# Designing a minibinder for a NifU N-terminal domain protein

The target is the NIF system FeS cluster assembly NifU N-terminal domain-containing protein from Pseudomonadota.

Target sequence: MIDNIYSYTILKHAACISKIGRLNNPDATSKKHAHLCGSTVLVDLKIDNNIVTDFSHEVNACVLGQASSSILAHHIIGKKTQDIKMLHKIIQYMLIKDGPPPSAPFEAFSCLQPIKDYKERHASTMLTFNAVIDCIEQIEEKTND

Starting binder, the first lead: GDELAKKILSLVKKVKKGDFKAELELLENAIELAKQHGIDKKEIEDIMFSFNYVDKIYKLAKKFQ

This is the structural model for those sequences.
């Protein structure tokens, strides 16, 4: 391996990305950029009763951004918005403060843990999470106003 | 070598058509090509850190075909 962050697991996730495209009637859309690698992620999200009911994305990202987006796409539907917000905080803590990796039902994200040692890679890894959190916040603002 | 570079060029065409198995093979072969030709580890890591890594792998392989 050329680096422990480009593990076979990471390469496999990057290659197996799903849910590419757009939703017809998303409840929210968010597009995020990571300037160092030039990556972009656009997320469409639908939420009903604080549960994600549909997800789609367009991903033009480095290998790590693609892997992160791929894992989330495979796990996000059916999850509660509060669990996704908690996941976002757990991943940030894992990367920034050497926190533990996520437990069930999000163990698949544990392969991202070695990225903690590569601060320049954090932004691209977090793109998909930042886009999804933005979507959740947009939807929550609509229902609270 | 030359054969690996030709394989990579063929894999890029498949990846652009949406063949995900070809993408995993592409990424693995790009790492092997770099290793075979003594390409700096940081150079291949920088390629992987680019949004257009498939195109950069193509350009790398063209040098050795």
């Amino acid at each position: 391996m050329i680096d422990n962050i480009y593990s076979y697991t990471i390469l496999k996730h990057a290659a197996c990305i799903s849910k590419i495209g757009r939703l017809n009637n998303p409840d929210a859309t968010s597009k995020k950029h990571a300037h160092l690698c030039g990556s972009t992620v656009l997320v469409d999200l639908k939420i009903d009763n604080n549960i994600v009911t549909d997800f789609s994305h367009e991903v033009n990202a480095c290998v790590l951004g693609q892997a992160s987006s791929s894992i989330l796409a495979h796990h996000i539907i059916g999850k509660k918005t509060q669990d996704i917000k908690m996941l976002h905080k757990i991943i940030q803590y894992m990367l920034i403060k050497d926190g533990p990796p996520p437990s069930a039902p999000f163990e698949a994200f544990s392969c991202l843990q070695p990225i903690k040692d590569y601060k320049e890679r954090h932004a691209s890894t977090m793109l998909t999470f930042n886009a999804v959190i933005d979507c959740i916040e947009q939807i929550e603002e609509k229902t609270n106003d | 070598g030359d054969e690996l570079a030709k394989k990579i060029l063929s894999l890029v065409k498949k990846v652009k058509k949406g063949d995900f198995k070809a993408e995993l093979e592409l990424l693995e072969n790009a790492i092997e090509l770099a290793k075979q030709h003594g390409i700096d580890k940081k150079e291949i890591e920088d390629i992987m850190f680019s949004f257009n890594y498939v195109d950069k792998i193509y350009k790398l392989a063209k040098k050795f075909q």

Every structure and binding effect here is a computed estimate, and none has been measured.

## Around the target's I2, Y8 and C37

What happens with I to Y at position 44? The isoleucine, in the binder's third helix, rests against the target's I2, and without it predicted affinity falls. Tyrosine still reaches I2, but the binder's E45 loses contact with the target's I2 and Y6, so the larger ring may displace its neighbour.

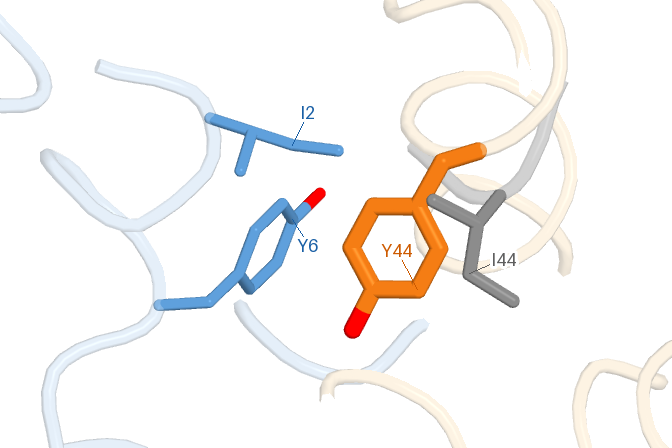
I to Y at position 44 near the target's I2 and Y6, with the old side chain gray, the new one orange and target residues blue. These views use one predicted model apiece and draw its polar contacts as dashes; a bond that most other predictions lack is treated as absent in the text.

How does the binder take E to R at position 28 with F to P at position 51? E28, in the second helix, touches the target's Y8. F51, in a loop, lies against the target's G38, N60 and A61 and makes a backbone hydrogen bond with C37. Predicted affinity falls steeply, and no reliable bound structure emerges. Proline lacks a backbone NH, which could matter, but either edit may be responsible.

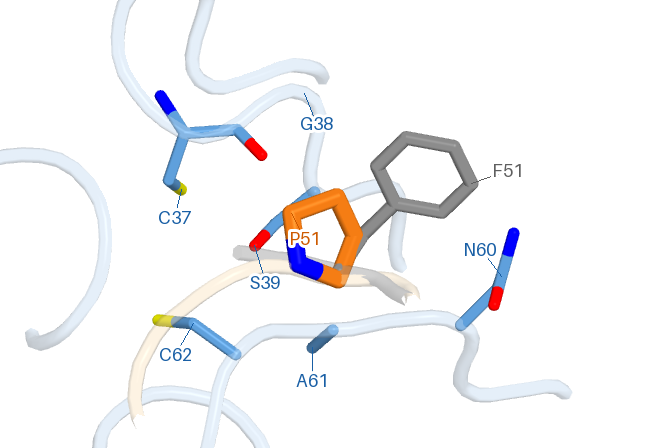
F to P at position 51, laid onto the earlier design's pose, with the target's C37, G38, N60 and A61.

What does F to A at position 49 do? This third-helix ring sits among the target's L36, C37, C62, E120 and R121. Predicted affinity falls. Alanine reaches only R121, and the binder's F51 loses its bond to C37, suggesting that the ring both fills a hollow and steadies the loop.

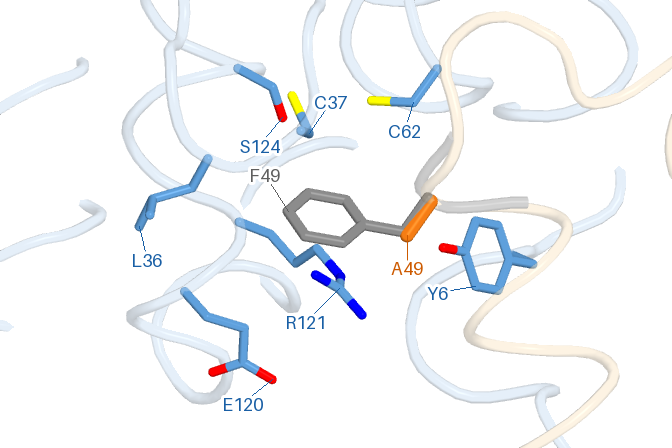
F to A at position 49, with the target's L36, C37, C62, E120 and R121.

What about E to W at position 28 with E to H at position 45? The glutamates touch the target's Y8 and its I2 and Y6, respectively. This round ends with a fall in predicted affinity. Tryptophan adds the target's L11, while histidine adds I5 and hydrogen bonds to Y6 and R121. The binder's I31 leaves the target's I2, however, so the bulkier pair may shift the fit.

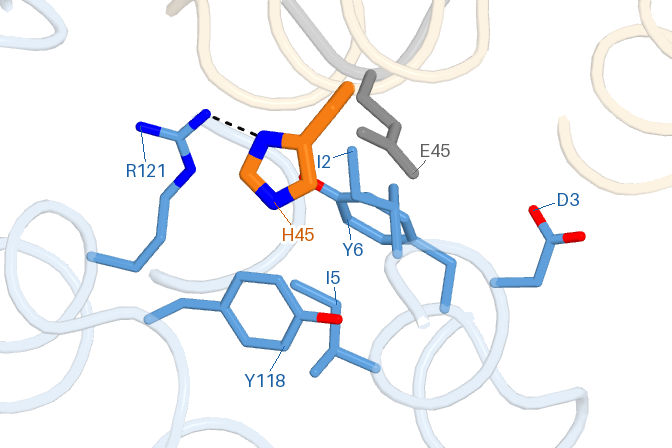
E to H at position 45, with the target's I2, I5, Y6 and R121.

## The third helix and adjoining loop

Where does M to A at position 48 lead? Methionine nestles against the target's Y6 and V63, and its backbone hydrogen bonds to that of V63. Predicted affinity falls sharply, with no dependable pose. Alanine is probably too short to fill this hydrophobic space.

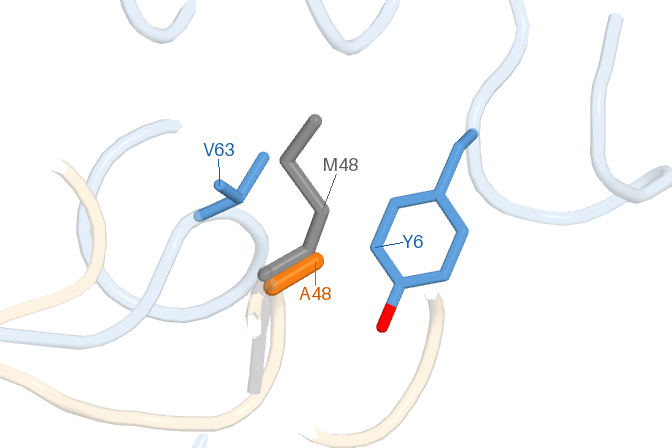
M to A at position 48, with the target's Y6 and V63.

What follows from F to D at position 49, where the ring spans the target's L36, C37, C62, E120 and R121? Predicted affinity falls. Aspartate forms a salt bridge with R121 but, like alanine, gives up the other contacts and the loop's bond to C37. A charge pair apparently cannot replace the ring's packing.

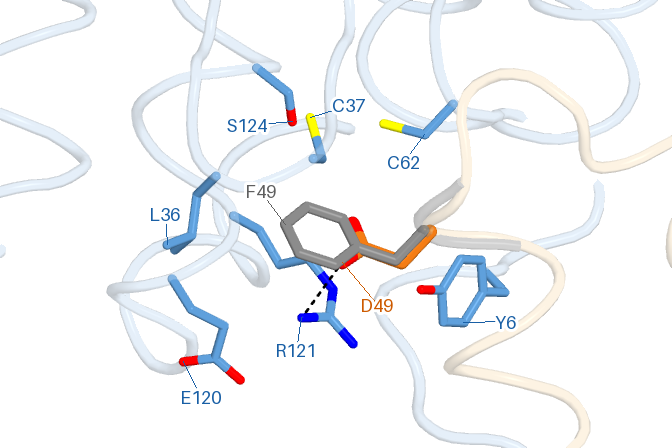
F to D at position 49, with the target's L36, C37, C62 and R121.

How does F to L at position 51 fare, on the target's C37, G38, N60 and A61? The fall in predicted affinity is large, and the binder cannot be placed with confidence. Leucine is also hydrophobic, so this shallow surface may call specifically for a flat ring.

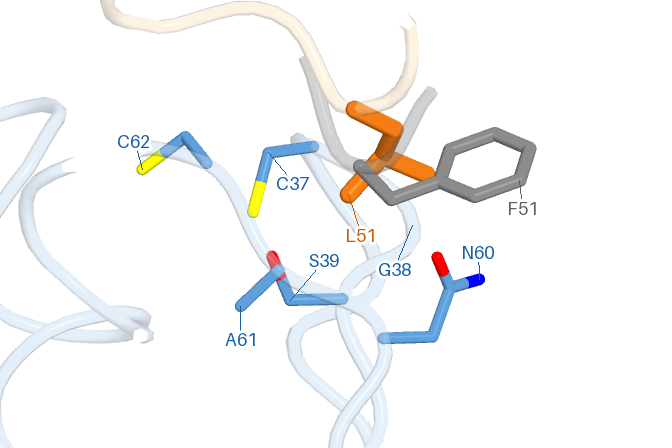
F to L at position 51, with the target's C37, G38, N60 and A61.

## The paired helices and the loop

What comes of E to I at position 28 with K to D at position 41? E28 touches the target's Y8, while K41, in the third helix, only grazes the target's I2. Predicted affinity rises strongly, and this design becomes the current lead. Both contacts persist, and the binder's E45 gains a hydrogen bond to the backbone of I2. Isoleucine plausibly suits the aromatic Y8, and aspartate may suit the target's nearby amino terminus, but their contributions cannot be separated.

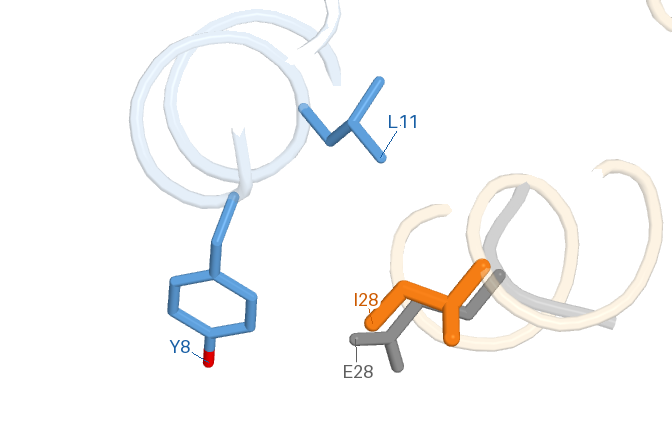
E to I at position 28, with the target's Y8 and L11.

What does F to P at position 51 do alone in the current lead? Phenylalanine still bonds to the target's C37 and covers G38, N60 and A61. Predicted affinity falls. Proline keeps only N60 and A61, and the lost bond and ring seem to outweigh new links from the binder's E45 to the target's Y6 and R121.

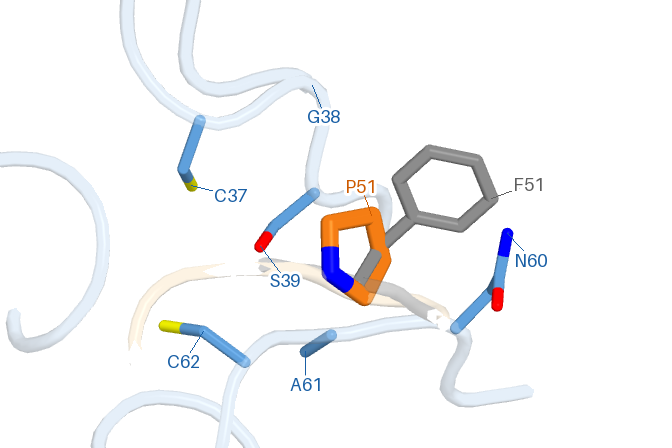
F to P at position 51, with the target's C37, G38, N60 and A61.

How about L to M at position 24 with I to L at position 44? L24, in the second helix, meets the target's Y8, L11 and K12, and I44 meets its I2. Together the edits bring a steep fall in predicted affinity. Both positions keep their partners, and only the bond from the binder's E45 to I2 disappears, which hardly explains so large a loss.

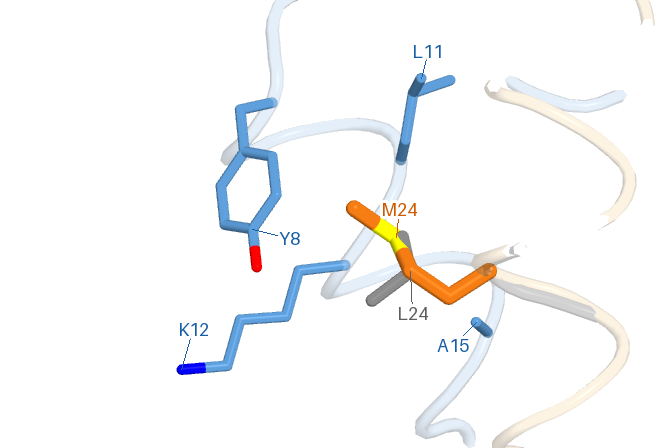
L to M at position 24, with the target's Y8, L11 and K12.

What is the effect of E to I at position 45? The glutamate touches the target's I2 and hydrogen bonds to its backbone. Predicted affinity falls a long way. Isoleucine contacts I2 and Y6, bonding to Y6 through its own backbone, and the binder's D46 pairs with the target's R121. Even so, the carboxylate's bond is gone, and it may be worth more than these gains.

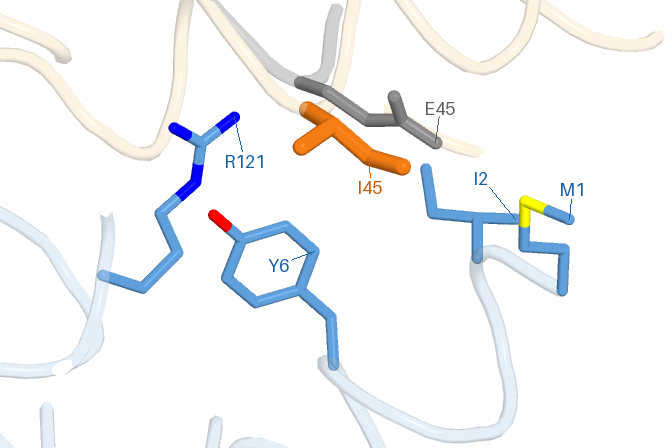
E to I at position 45, with the target's I2, Y6 and R121.

And I to V at position 31, where the second helix leans on the target's I2? Predicted affinity falls heavily. Valine still touches I2, so the contacts offer no explanation, though one less carbon could loosen the packing.

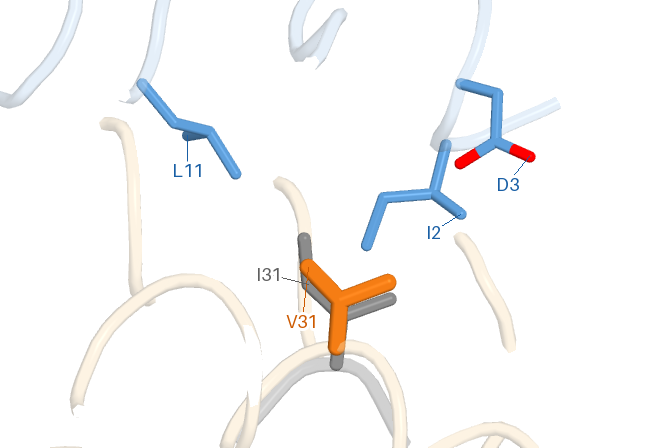
I to V at position 31, with the target's I2 and L11.

## The edge by the target's A14 and Q66

What happens with E to K at position 23, a second-helix residue touching the target's A15? Predicted affinity rises, and the edit joins the current lead. Lysine keeps A15 and hydrogen bonds to Q66 and the backbone of A14, while the binder's Y53 settles against Q66. The amine probably supplies a donor that glutamate could not offer these oxygens.

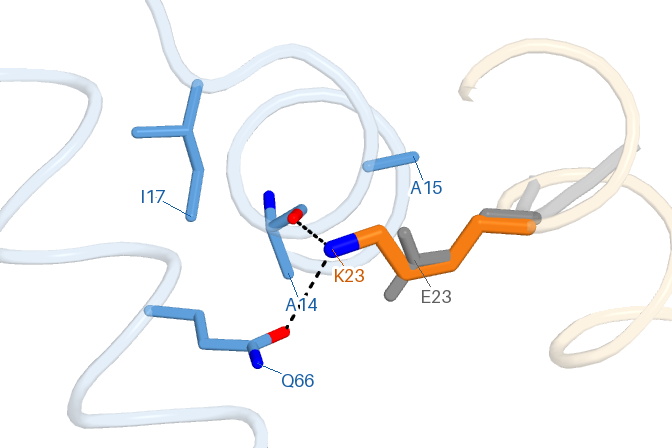
E to K at position 23, with the target's A14, A15 and Q66.

What does K to R at position 23 change, given lysine's contacts with the target's A14, A15 and Q66? Predicted affinity holds about level, and lysine stays. Arginine touches only A15, so the positive charge, or the removal of glutamate, may matter more than those hydrogen bonds.

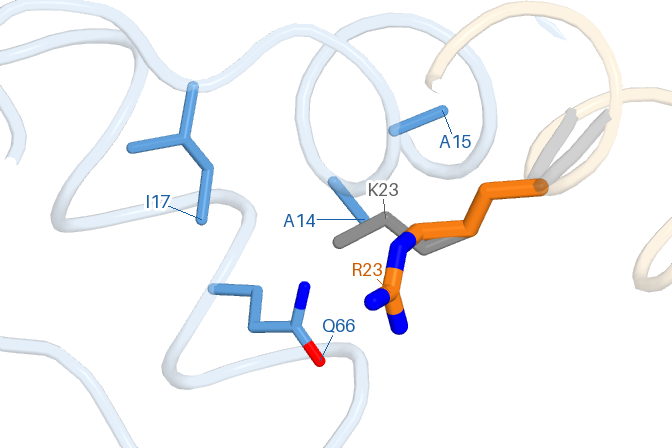
K to R at position 23, with the target's A14, A15 and Q66.

## The face from the target's I2 to C37

How does I to L at position 44 do on its own, against the target's I2? Predicted affinity rises, giving a new current lead. Leucine keeps I2, and the binder's E45 gains a hydrogen bond to the target's Y6 and a salt bridge with R121, perhaps through a small shift in packing. This points to methionine at position 24 as the trouble in the earlier pair, although the lead has since changed at position 23.

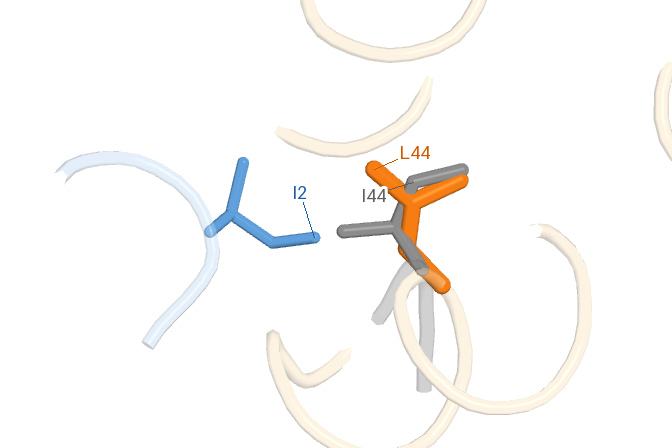
I to L at position 44, with the target's I2.

What about M to Q at position 48, beside the target's Y6 and V63? There is a large fall in predicted affinity. Glutamine keeps the same contacts, but the binder's E45 loses its bond to Y6, and its D46 loses the target's R121. Burying a polar amide here is probably costly, even at a similar length.

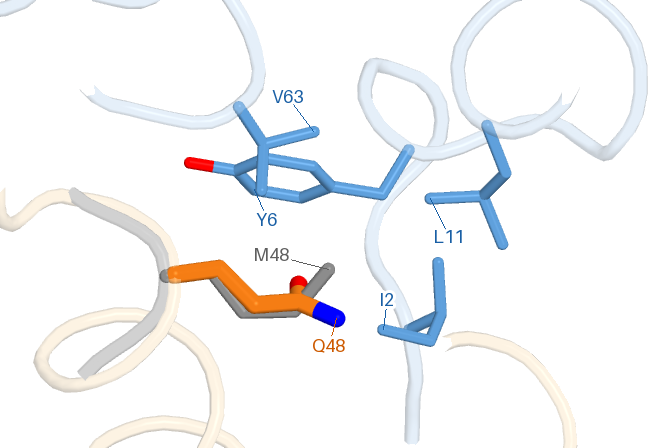
M to Q at position 48, with the target's Y6 and V63.

Where does L to D at position 24 leave the binder? Leucine lies against the target's Y8, L11 and K12. Predicted affinity falls drastically, and no trustworthy complex appears. Aspartate would put a charge on a largely hydrophobic patch, and the methionine round hints that leucine's shape matters too.

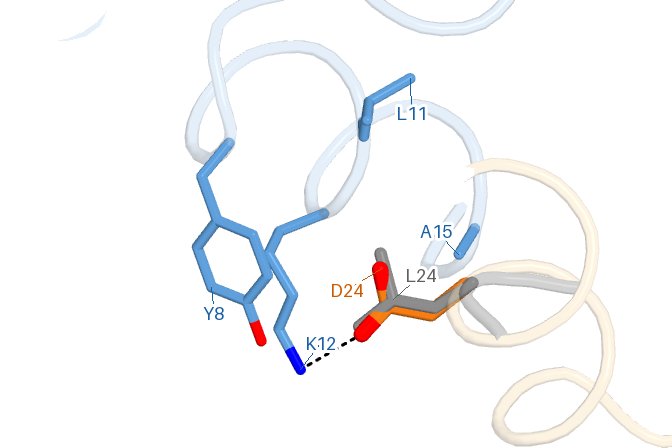
L to D at position 24, with the target's Y8, L11 and K12.

What results from F to S at position 51, over the target's C37, G38, N60 and A61? Predicted affinity falls sharply. Serine keeps the C37 bond, touches N60 and A61, and bonds to the backbone of G38, but the binder's I31 loses the target's I2 and its K23 loses the bond to A14. Backbone pairing seems insufficient without the ring.

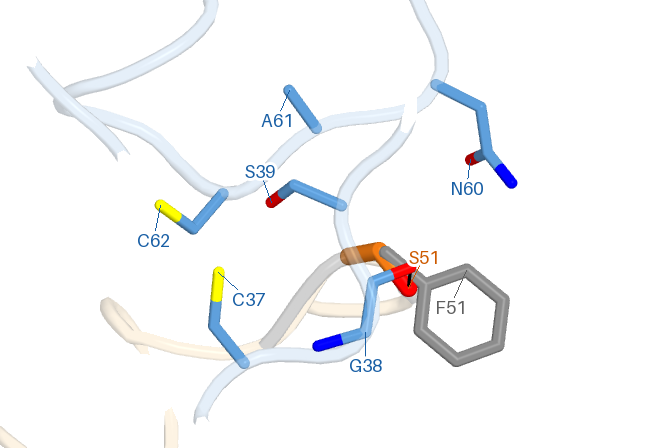
F to S at position 51, with the target's C37, G38, N60 and A61.

## The whole interface

The best design carries E to K at position 23, E to I at position 28, K to D at position 41 and I to L at position 44. Its interface is confidently modelled, and its predicted affinity is far above that of the start.

Final binder: GDELAKKILSLVKKVKKGDFKAKLELLINAIELAKQHGIDDKELEDIMFSFNYVDKIYKLAKKFQ

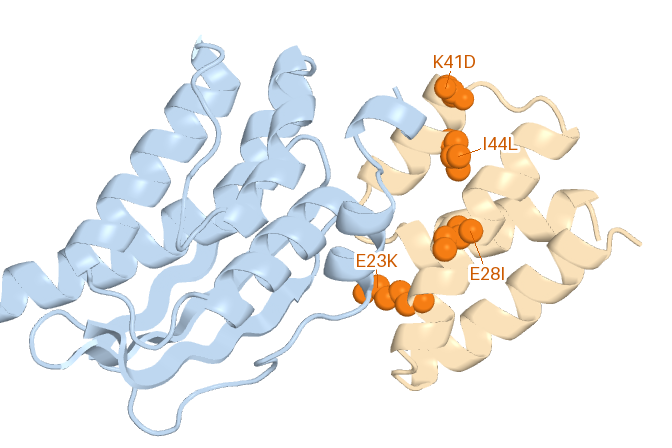
The final complex, with the target pale blue, the binder pale orange and side chains that differ from the start as orange spheres.

The predictions favor a closely fitted hydrophobic face on the binder: L24 on the target's Y8 and L11, I31 and L44 on its I2, and M48 on its Y6 and V63. They favor phenylalanine at position 49, by the target's L36 and C62, and at position 51, whose backbone pairs with C37. Around this core they prefer the binder's E45 for polar bonds, lysine or arginine at position 23, and I28 with D41, tested only together.

They disfavor smaller or polar side chains at positions 48, 49 and 51, a charge at 24, valine at 31, tyrosine at 44 and isoleucine at 45. Extra contacts alone do not raise predicted affinity when the core fits less well.